# Fitting a minibinder to a Ruminococcus phage protein

A tyrosine lies on a strand of this phage protein from Ruminococcus, offering both an aromatic ring to lean on and a hydroxyl for hydrogen bonding. A proline follows it, and a loop and the start of a helix lie nearby. An 88-residue helical minibinder was designed against this surface, then mutated, with each variant compared with the best design so far, called the parent. All structures and outcomes here were computed, and none was measured in an experiment.

Target sequence: MESILIGYLNSKGYTAYGEEPEKPPREYLVVGKVGSRHTNHIDGAVITIRSYSGSMEQAAELNKHIKRIMLYELPELSDIVGVYLNSDYPQADPDTRRYRYQAVYDITYYEDYEE

Starting binder: SRRELLERAGRAAERYKRIAEREEDLKELLVYYDFFAAVAEELSRTGRIMEEKQEALRANLEMIREEESEEAYEAAREFVELIEEALQ

Predicted starting complex, target first:
Amino acid sequence: MESILIGYLNSKGYTAYGEEPEKPPREYLVVGKVGSRHTNHIDGAVITIRSYSGSMEQAAELNKHIKRIMLYELPELSDIVGVYLNSDYPQADPDTRRYRYQAVYDITYYEDYEE
Amino acid sequence: SRRELLERAGRAAERYKRIAEREEDLKELLVYYDFFAAVAEELSRTGRIMEEKQEALRANLEMIREEESEEAYEAAREFVELIEEALQ
């Protein structure tokens, strides 16, 4: 799921990573999973998308754009059954003190044989 | 009681919001009210907070401390301290 989301977000013109990069650009996304997982079969995944920018207000604005994509465009993919926003909030990065805004999504998708 | 702590935390969050709305230079701080609201909602609904939100309590407070508003910081600190007490 994470790799699919990273590729999708990059195709939309955003810079997305699967883990915090060593020398990040001023504005970027990090995609991850949170907490417990369901089985390997598709039922759902809890996905975090962390938006980083030059201020917390700018990170919140980036998050707003990503929410629109996640909630209204991502479900158009044939593998995606539904996308639901669990919550979103500012979450400063404690290690770097970078401006970070986190969104948590519940994604329901088909277990596919996709590469 | 936890109910009383949450009510006091809610008042601290509302005070924070009023302070941040008062001045043009402080409007960027309004975004942290979203965090306070999210924390209070989860704790009220479930009796707990995701570990990542718990970790963010102090991280966001440190970011607020670096701004030039002791009033906003004091309100945010009061919120965080009440939430941490309620989690015990």
């Amino acid at each position: 799921m994470e790799s699919i989301l990273i590729g999708y977000l990059n195709s939309k013109g955003y810079t997305a990573y699967g883990e915090e990069p060593e020398k990040p650009p001023r504005e970027y996304l990090v995609v991850g999973k949170v907490g417990s997982r369901h089985t390997n079969h598709i039922d759902g995944a809890v996905i975090t998308i962390r938006s980083y920018s030059g201020s917390m207000e700018q990170a919140a604005e980036l998050n707003k754009h990503i929410k629109r994509i996640m909630l209204y465009e991502l479900p158009e993919l044939s593998d995606i059954v539904g996308v639901y926003l669990n919550s979103d909030y500012p979450q400063a990065d404690p290690d770097t003190r970078r401006y970070r805004y986190q969104a948590v999504y519940d994604i329901t998708y088909y277990e596919d044989y996709e590469e | 009681s936890r109910r009383e702590l949450l009510e006091r935390a809610g008042r601290a969050a509302e005070r924070y919001k009023r302070i941040a709305e008062r001045e043009e230079d402080l409007k960027e701080l309004l975004v942290y009210y979203d965090f306070f609201a999210a924390v209070a909602e989860e704790l009220s609904r479930t009796g707990r907070i995701m570990e990542e939100k718990q970790e963010a309590l102090r991280a966001n407070l440190e970011m607020i401390r670096e701004e030039e508003s002791e009033e906003a910081y004091e309100a945010a600190r009061e919120f965080v301290e009440l939430i941490e007490e309620a989690l015990q």

## 1. E52D

Binder Glu52, on helix 3, formed a salt bridge with target Arg50 and a hydrogen bond with target Gln102. Shortening it to aspartate presumably left binding on par with the parent's. Asp52 kept the hydrogen bond but lost the salt bridge, which suggested that the bridge was dispensable. The parent stayed.

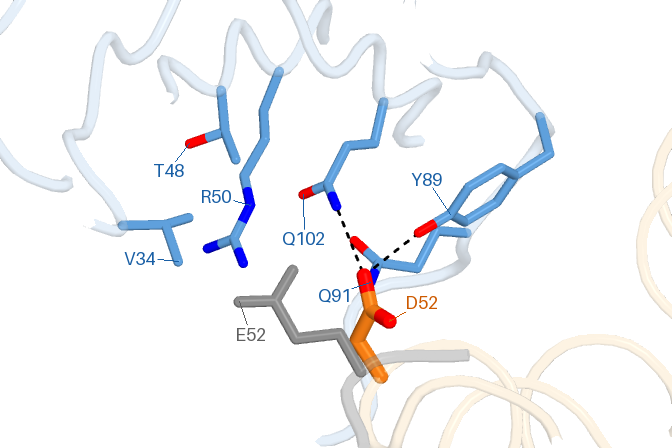
E52D near target Arg50, Tyr89 and Gln102, with the old side chain gray, the new one orange and target residues blue. Here and below, any dashes link polar atoms that lie close in one sampled model; only those that persist from model to model count as bonds in the text.

## 2. E52I

Next, isoleucine replaced the same glutamate, the partner of target Arg50 and Gln102. This variant was predicted to bind less strongly and was dropped. It could not be placed reliably on the target, but a branched hydrocarbon cannot hydrogen bond and probably suited these polar neighbors poorly.

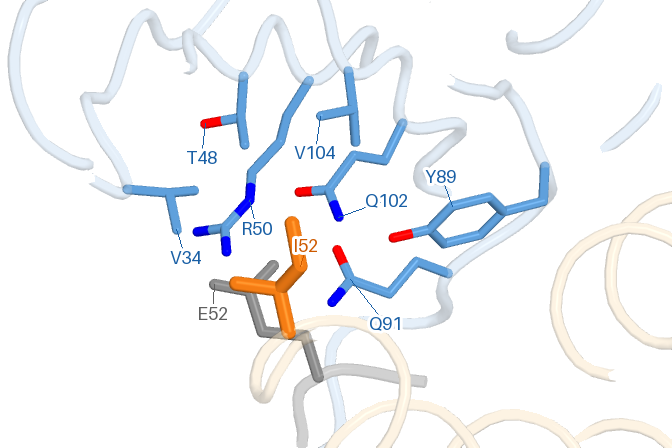
E52I beside target Arg50, Tyr89 and Gln102.

## 3. V31A and M50V

Binder Val31, on helix 2, rested against target Met56 and Tyr101, while binder Met50, in a loop, only grazed target Val34. After both mutations, the binder was expected to hold on more loosely, and neither was kept. No dependable complex emerged. Alanine may have left a gap in the hydrophobic contact, though M50V could also have contributed.

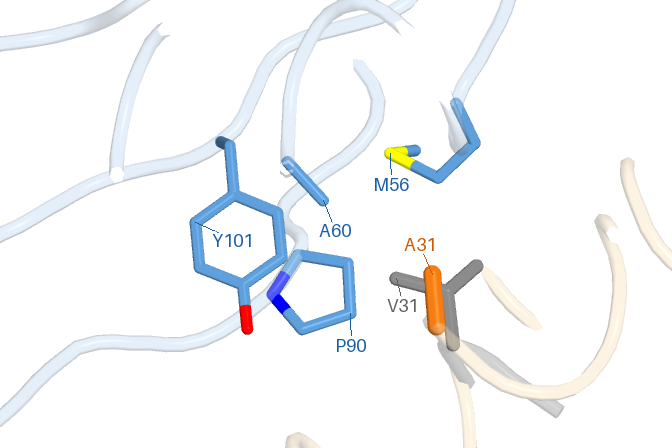
V31A among target Met56, Ala60, Pro90 and Tyr101.

## 4. D34Q and E66A

Binder Asp34, on helix 2, hydrogen bonded to target Tyr101, and binder Glu66, on helix 3, paired with target Arg97. The computed outcome of changing both was a loss of binding, so the parent stood. The variant's position on the target was uncertain. Removing either carboxylate might have been costly, and their effects could not be separated.

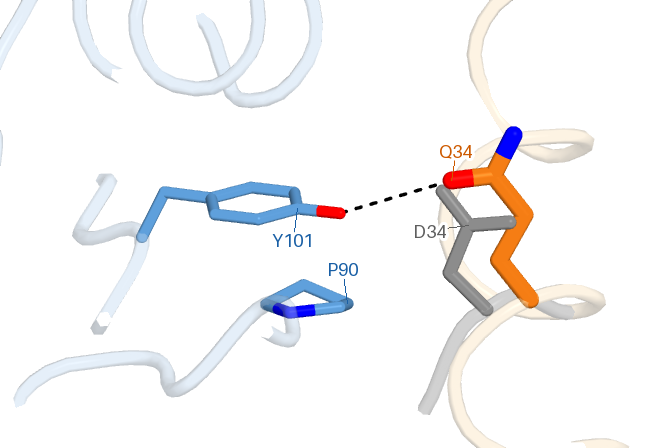
D34Q near target Pro90 and Tyr101.

## 5. N60K

From helix 3, binder Asn60 hydrogen bonded to the backbone of target Pro90 and Ala92. Given lysine here, the variant was expected to fall short of the parent, and it was discarded. It found no convincing binding mode. Asparagine's compact amide can both donate and accept hydrogen bonds, an arrangement that a long, donor-only lysine probably could not reproduce.

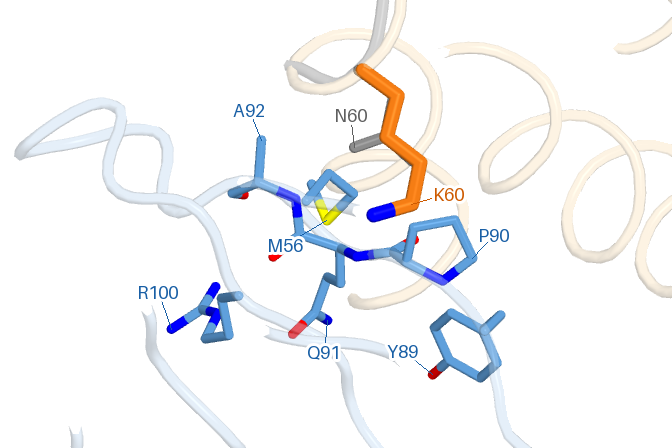
N60K laid onto the earlier design's pose, near target Tyr89, Pro90, Gln91 and Ala92.

## 6. E52Y

Tyrosine took the place of binder Glu52, which still contacted target Arg50 and Gln102. Recognition of the target was predicted to deteriorate, and glutamate stayed. The modelled complex was too uncertain to show new contacts. Since tyrosine can hydrogen bond, the trouble may have been its large, mostly nonpolar ring.

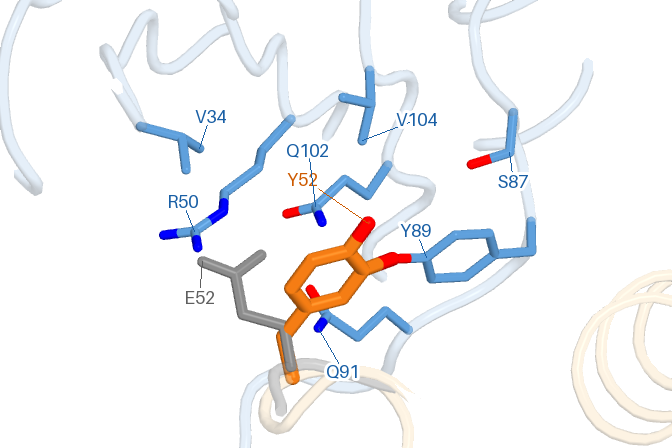
E52Y beside target Arg50, Ser87, Tyr89 and Gln102.

## 7. F35V and A56E

Binder Phe35, on helix 2, lay against target Tyr89 and Pro90, and binder Ala56, on helix 3, touched target Gln91. Together, the mutations presumably made the binder inferior to the parent, and both were dropped. No trustworthy placement was found. Valine may have covered too little of the target's rings, glutamate may have crowded a tight spot, or both.

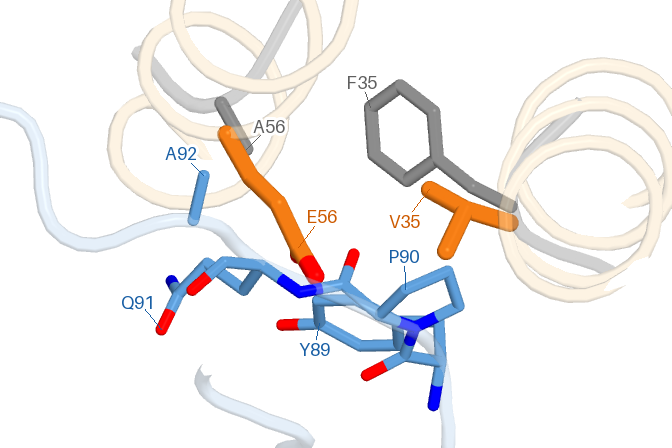
F35V and A56E laid onto the earlier design's pose, near target Tyr89, Pro90, Gln91 and Ala92.

## 8. L26E and Q54R

Neither binder Leu26, on helix 2, nor binder Gln54, on helix 3, had a lasting contact with the target. The double variant was predicted to bind far more strongly and became the parent.

The new side chains also stayed clear of the target, but others shifted. Binder Lys27 settled against target Glu57, while binder Glu28 met target Ser55 and hydrogen bonded to the backbone of target Met56. Binder Ala56 left target Gln91. These charged, helix-friendly residues may have steadied the binder's fold, though neither could be credited alone.

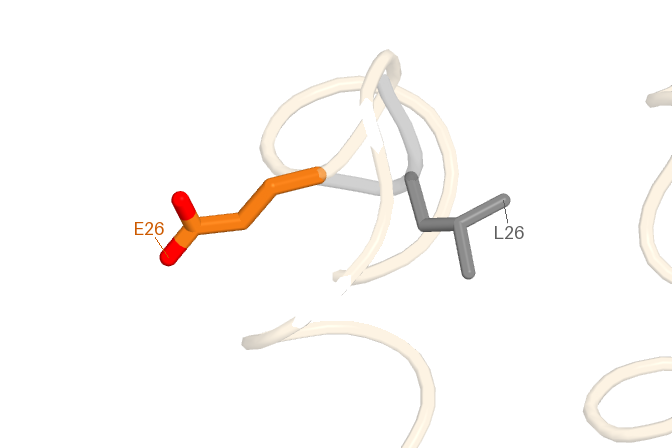
L26E, with no target residue close enough to be drawn.

## 9. V31K

In this parent, binder Val31 nestled among target Met56, Glu57, Ala60, Pro90 and Tyr101. With lysine instead, the predicted hold on the target was far looser, and the mutation was rejected. No reliable complex formed in the model. Despite the nearby glutamate, this patch is largely hydrophobic, and burying a charge there was probably costly.

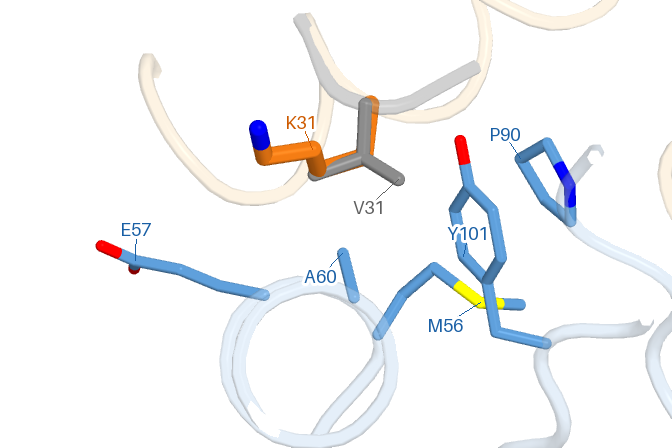
V31K among target Met56, Glu57, Ala60, Pro90 and Tyr101.

## 10. R58Q

Binder Arg58, on helix 3, made no consistent contact with the target. The computed outcome of substituting glutamine was a large gain in binding, and the mutation was carried forward.

Gln58 did not engage the target either. However, binder Ala56 now packed against target Tyr89 and Gln91, and binder Asn60 against target Pro90. Binder Glu52 lost its bonds to target Arg50 and Gln102. Helix 3 may have seated itself better along the strand, though the contacts did not reveal why.

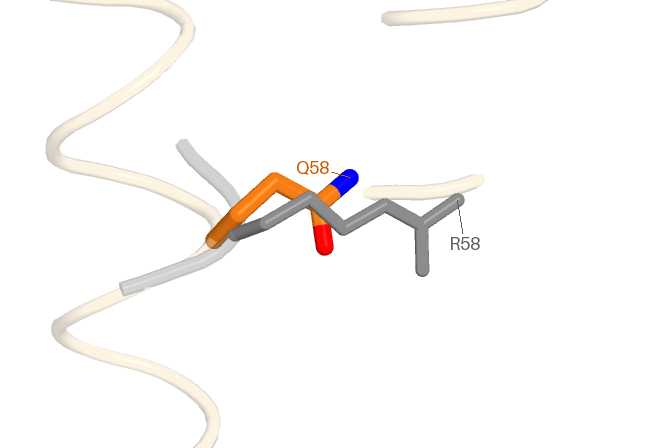
R58Q, with no target residue near enough to show.

## 11. M50D

Binder Met50, in the loop before helix 3, had no regular partner on the target in this parent. With aspartate there, the variant was expected to surpass the parent, and it took over that role.

Asp50 remained out of contact. Farther along, binder Glu62 met target Pro94 and binder Glu67 formed a salt bridge with target Arg97, while binder Ala59 lost touch with target Ala92. Aspartate often stabilizes turns and helix starts, so the benefit may have been indirect.

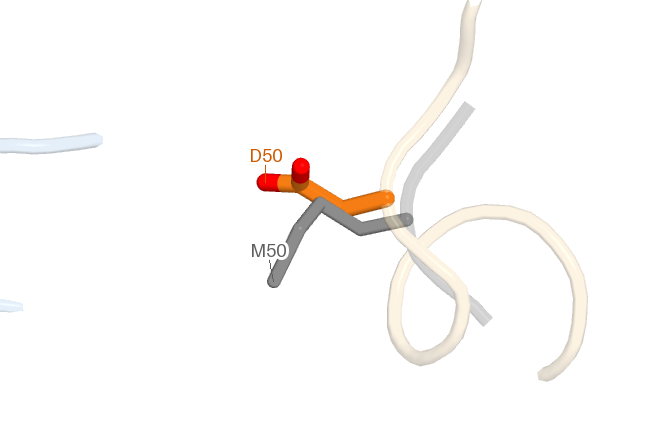
M50D, with no target residue within drawing range.

## 12. A59G

Binder Ala59, on helix 3, rested on target Pro94. With glycine, recognition was predicted to continue essentially unaltered, so the parent remained. Gly59 only brushed target Ala92 and Pro94, while binder Glu67 picked up a contact with target Tyr99. The alanine's methyl group apparently contributed little.

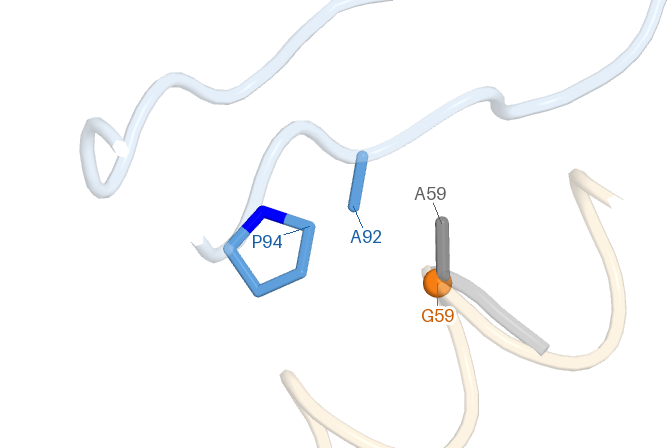
A59G beside target Ala92 and Pro94.

## 13. E52N

In the current parent's model, binder Glu52 hydrogen bonded to target Tyr89 and Gln102. Asparagine presumably left the binder on par with that parent, and it was not adopted. Asn52 merely skimmed target Tyr89, so neither the charge nor those bonds seemed essential. Taken with aspartate, isoleucine and tyrosine, this suggested that the position mainly needed a polar side chain without much bulk.

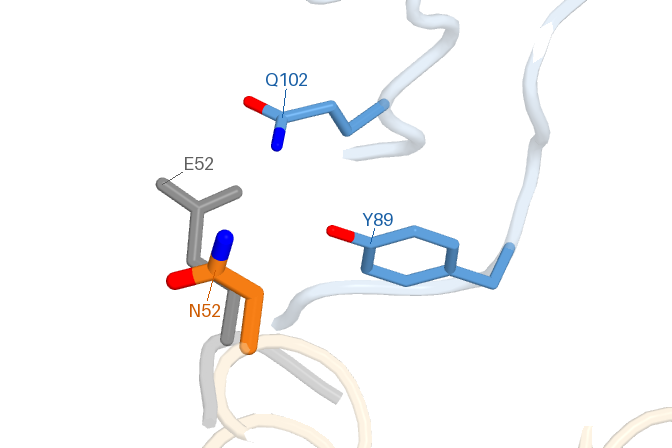
E52N near target Tyr89 and Gln102.

## 14. E28K

Binder Glu28, on helix 2, packed against target Ser55 and Met56 and hydrogen bonded to the backbone of target Met56 and Glu57. It also sat close to Glu57's negative charge. The lysine variant was predicted to bind far less strongly and was discarded.

Lys28 made only glancing contact with target Met56, Glu57 and Tyr99. Binder Val31 lost target Glu57, although binder Glu67 reached target Tyr99. The glutamate had probably capped the start of the target's helix, where exposed backbone NH groups favor an acceptor. That role evidently outweighed any repulsion between the side chains.

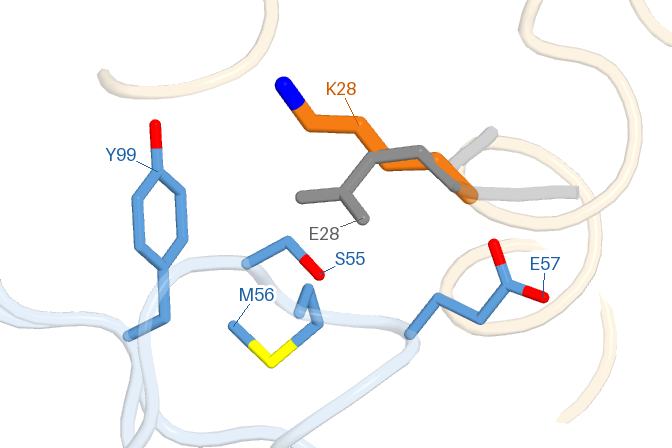
E28K beside target Ser55, Met56, Glu57 and Tyr99.

## 15. A59Q

Binder Ala59, still lying against target Pro94, was lengthened to glutamine. Afterward, the binder was expected to hold on about as tightly, and alanine stayed. Gln59 kept the proline contact and added a hydrogen bond to target Gln91. The position appeared permissive, perhaps because a bond at an exposed edge largely replaces one to water.

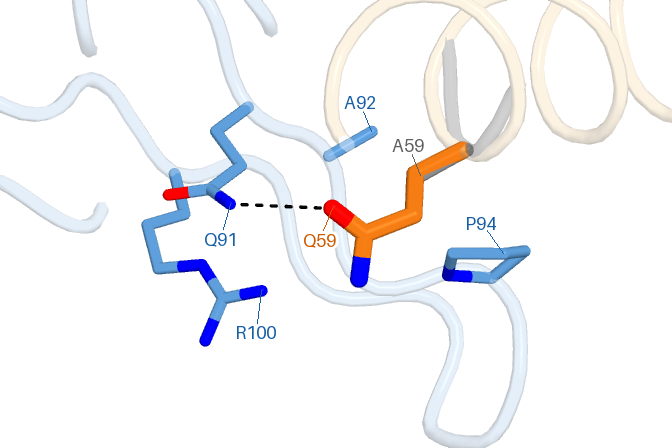
A59Q near target Gln91, Ala92 and Pro94.

## 16. E66D

By now, binder Glu66 only lightly touched target Pro94 and Arg97. The computed outcome of aspartate was no real change in binding, and the parent was retained. Asp66 formed a salt bridge with target Arg97, but binder Glu67 gave up its own and packed against target Tyr99. Binder Arg65 also came near that arginine's positive charge. One bridge seemed simply to have replaced another.

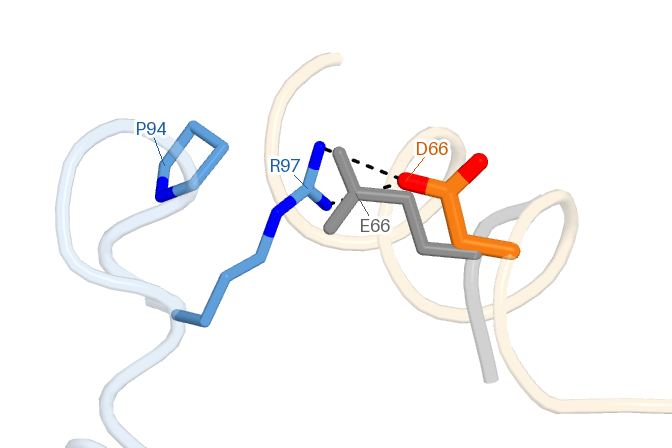
E66D beside target Pro94 and Arg97.

## The final design

The best design was variant 11, carrying L26E, M50D, Q54R and R58Q. It was predicted to bind far better than the starting binder, with a confidently modelled interface, although none of the changed residues consistently touched the target.

Final binder: SRRELLERAGRAAERYKRIAEREEDEKELLVYYDFFAAVAEELSRTGRIDEEKREALQANLEMIREEESEEAYEAAREFVELIEEALQ

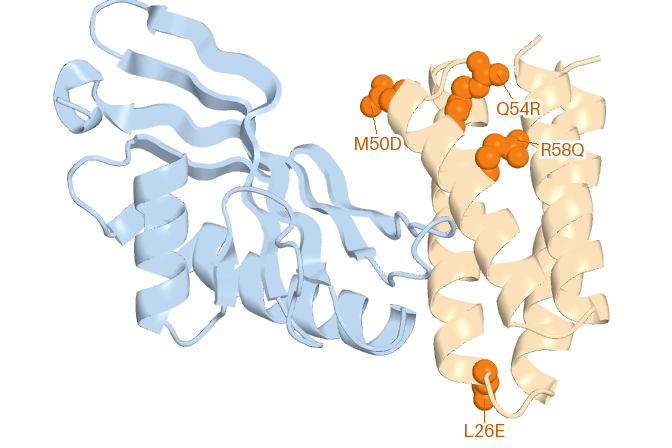
The whole final complex, with the target pale blue, the binder pale orange and side chains that differ from the start as orange spheres.

## What this target wants

The predictions favor an acidic hydrogen-bond acceptor at binder position 28, facing the backbone of target Met56 and Glu57. They favor a compact hydrophobic residue at 31, against target Met56, Pro90 and Tyr101, and asparagine at 60, bonding to the backbone of target Pro90 and Ala92. Lysine should be avoided at all three.

In the final model, binder Tyr32 and Phe35 covered target Pro90, binder Phe35, Lys53 and Ala56 lined target Tyr89, and binder Met63 met target Ala92, Arg97 and Tyr99. Keeping this packing looks prudent, though none of these positions was tested alone.

At the edges, the predictions favor a modest polar residue at binder position 52, rather than isoleucine or tyrosine, and an acid at 66 or 67 near target Arg97. Position 59 allows more freedom. Away from the interface, they favor Glu26 together with Arg54, plus Asp50 and Gln58, which may help the binder present its contacting residues well.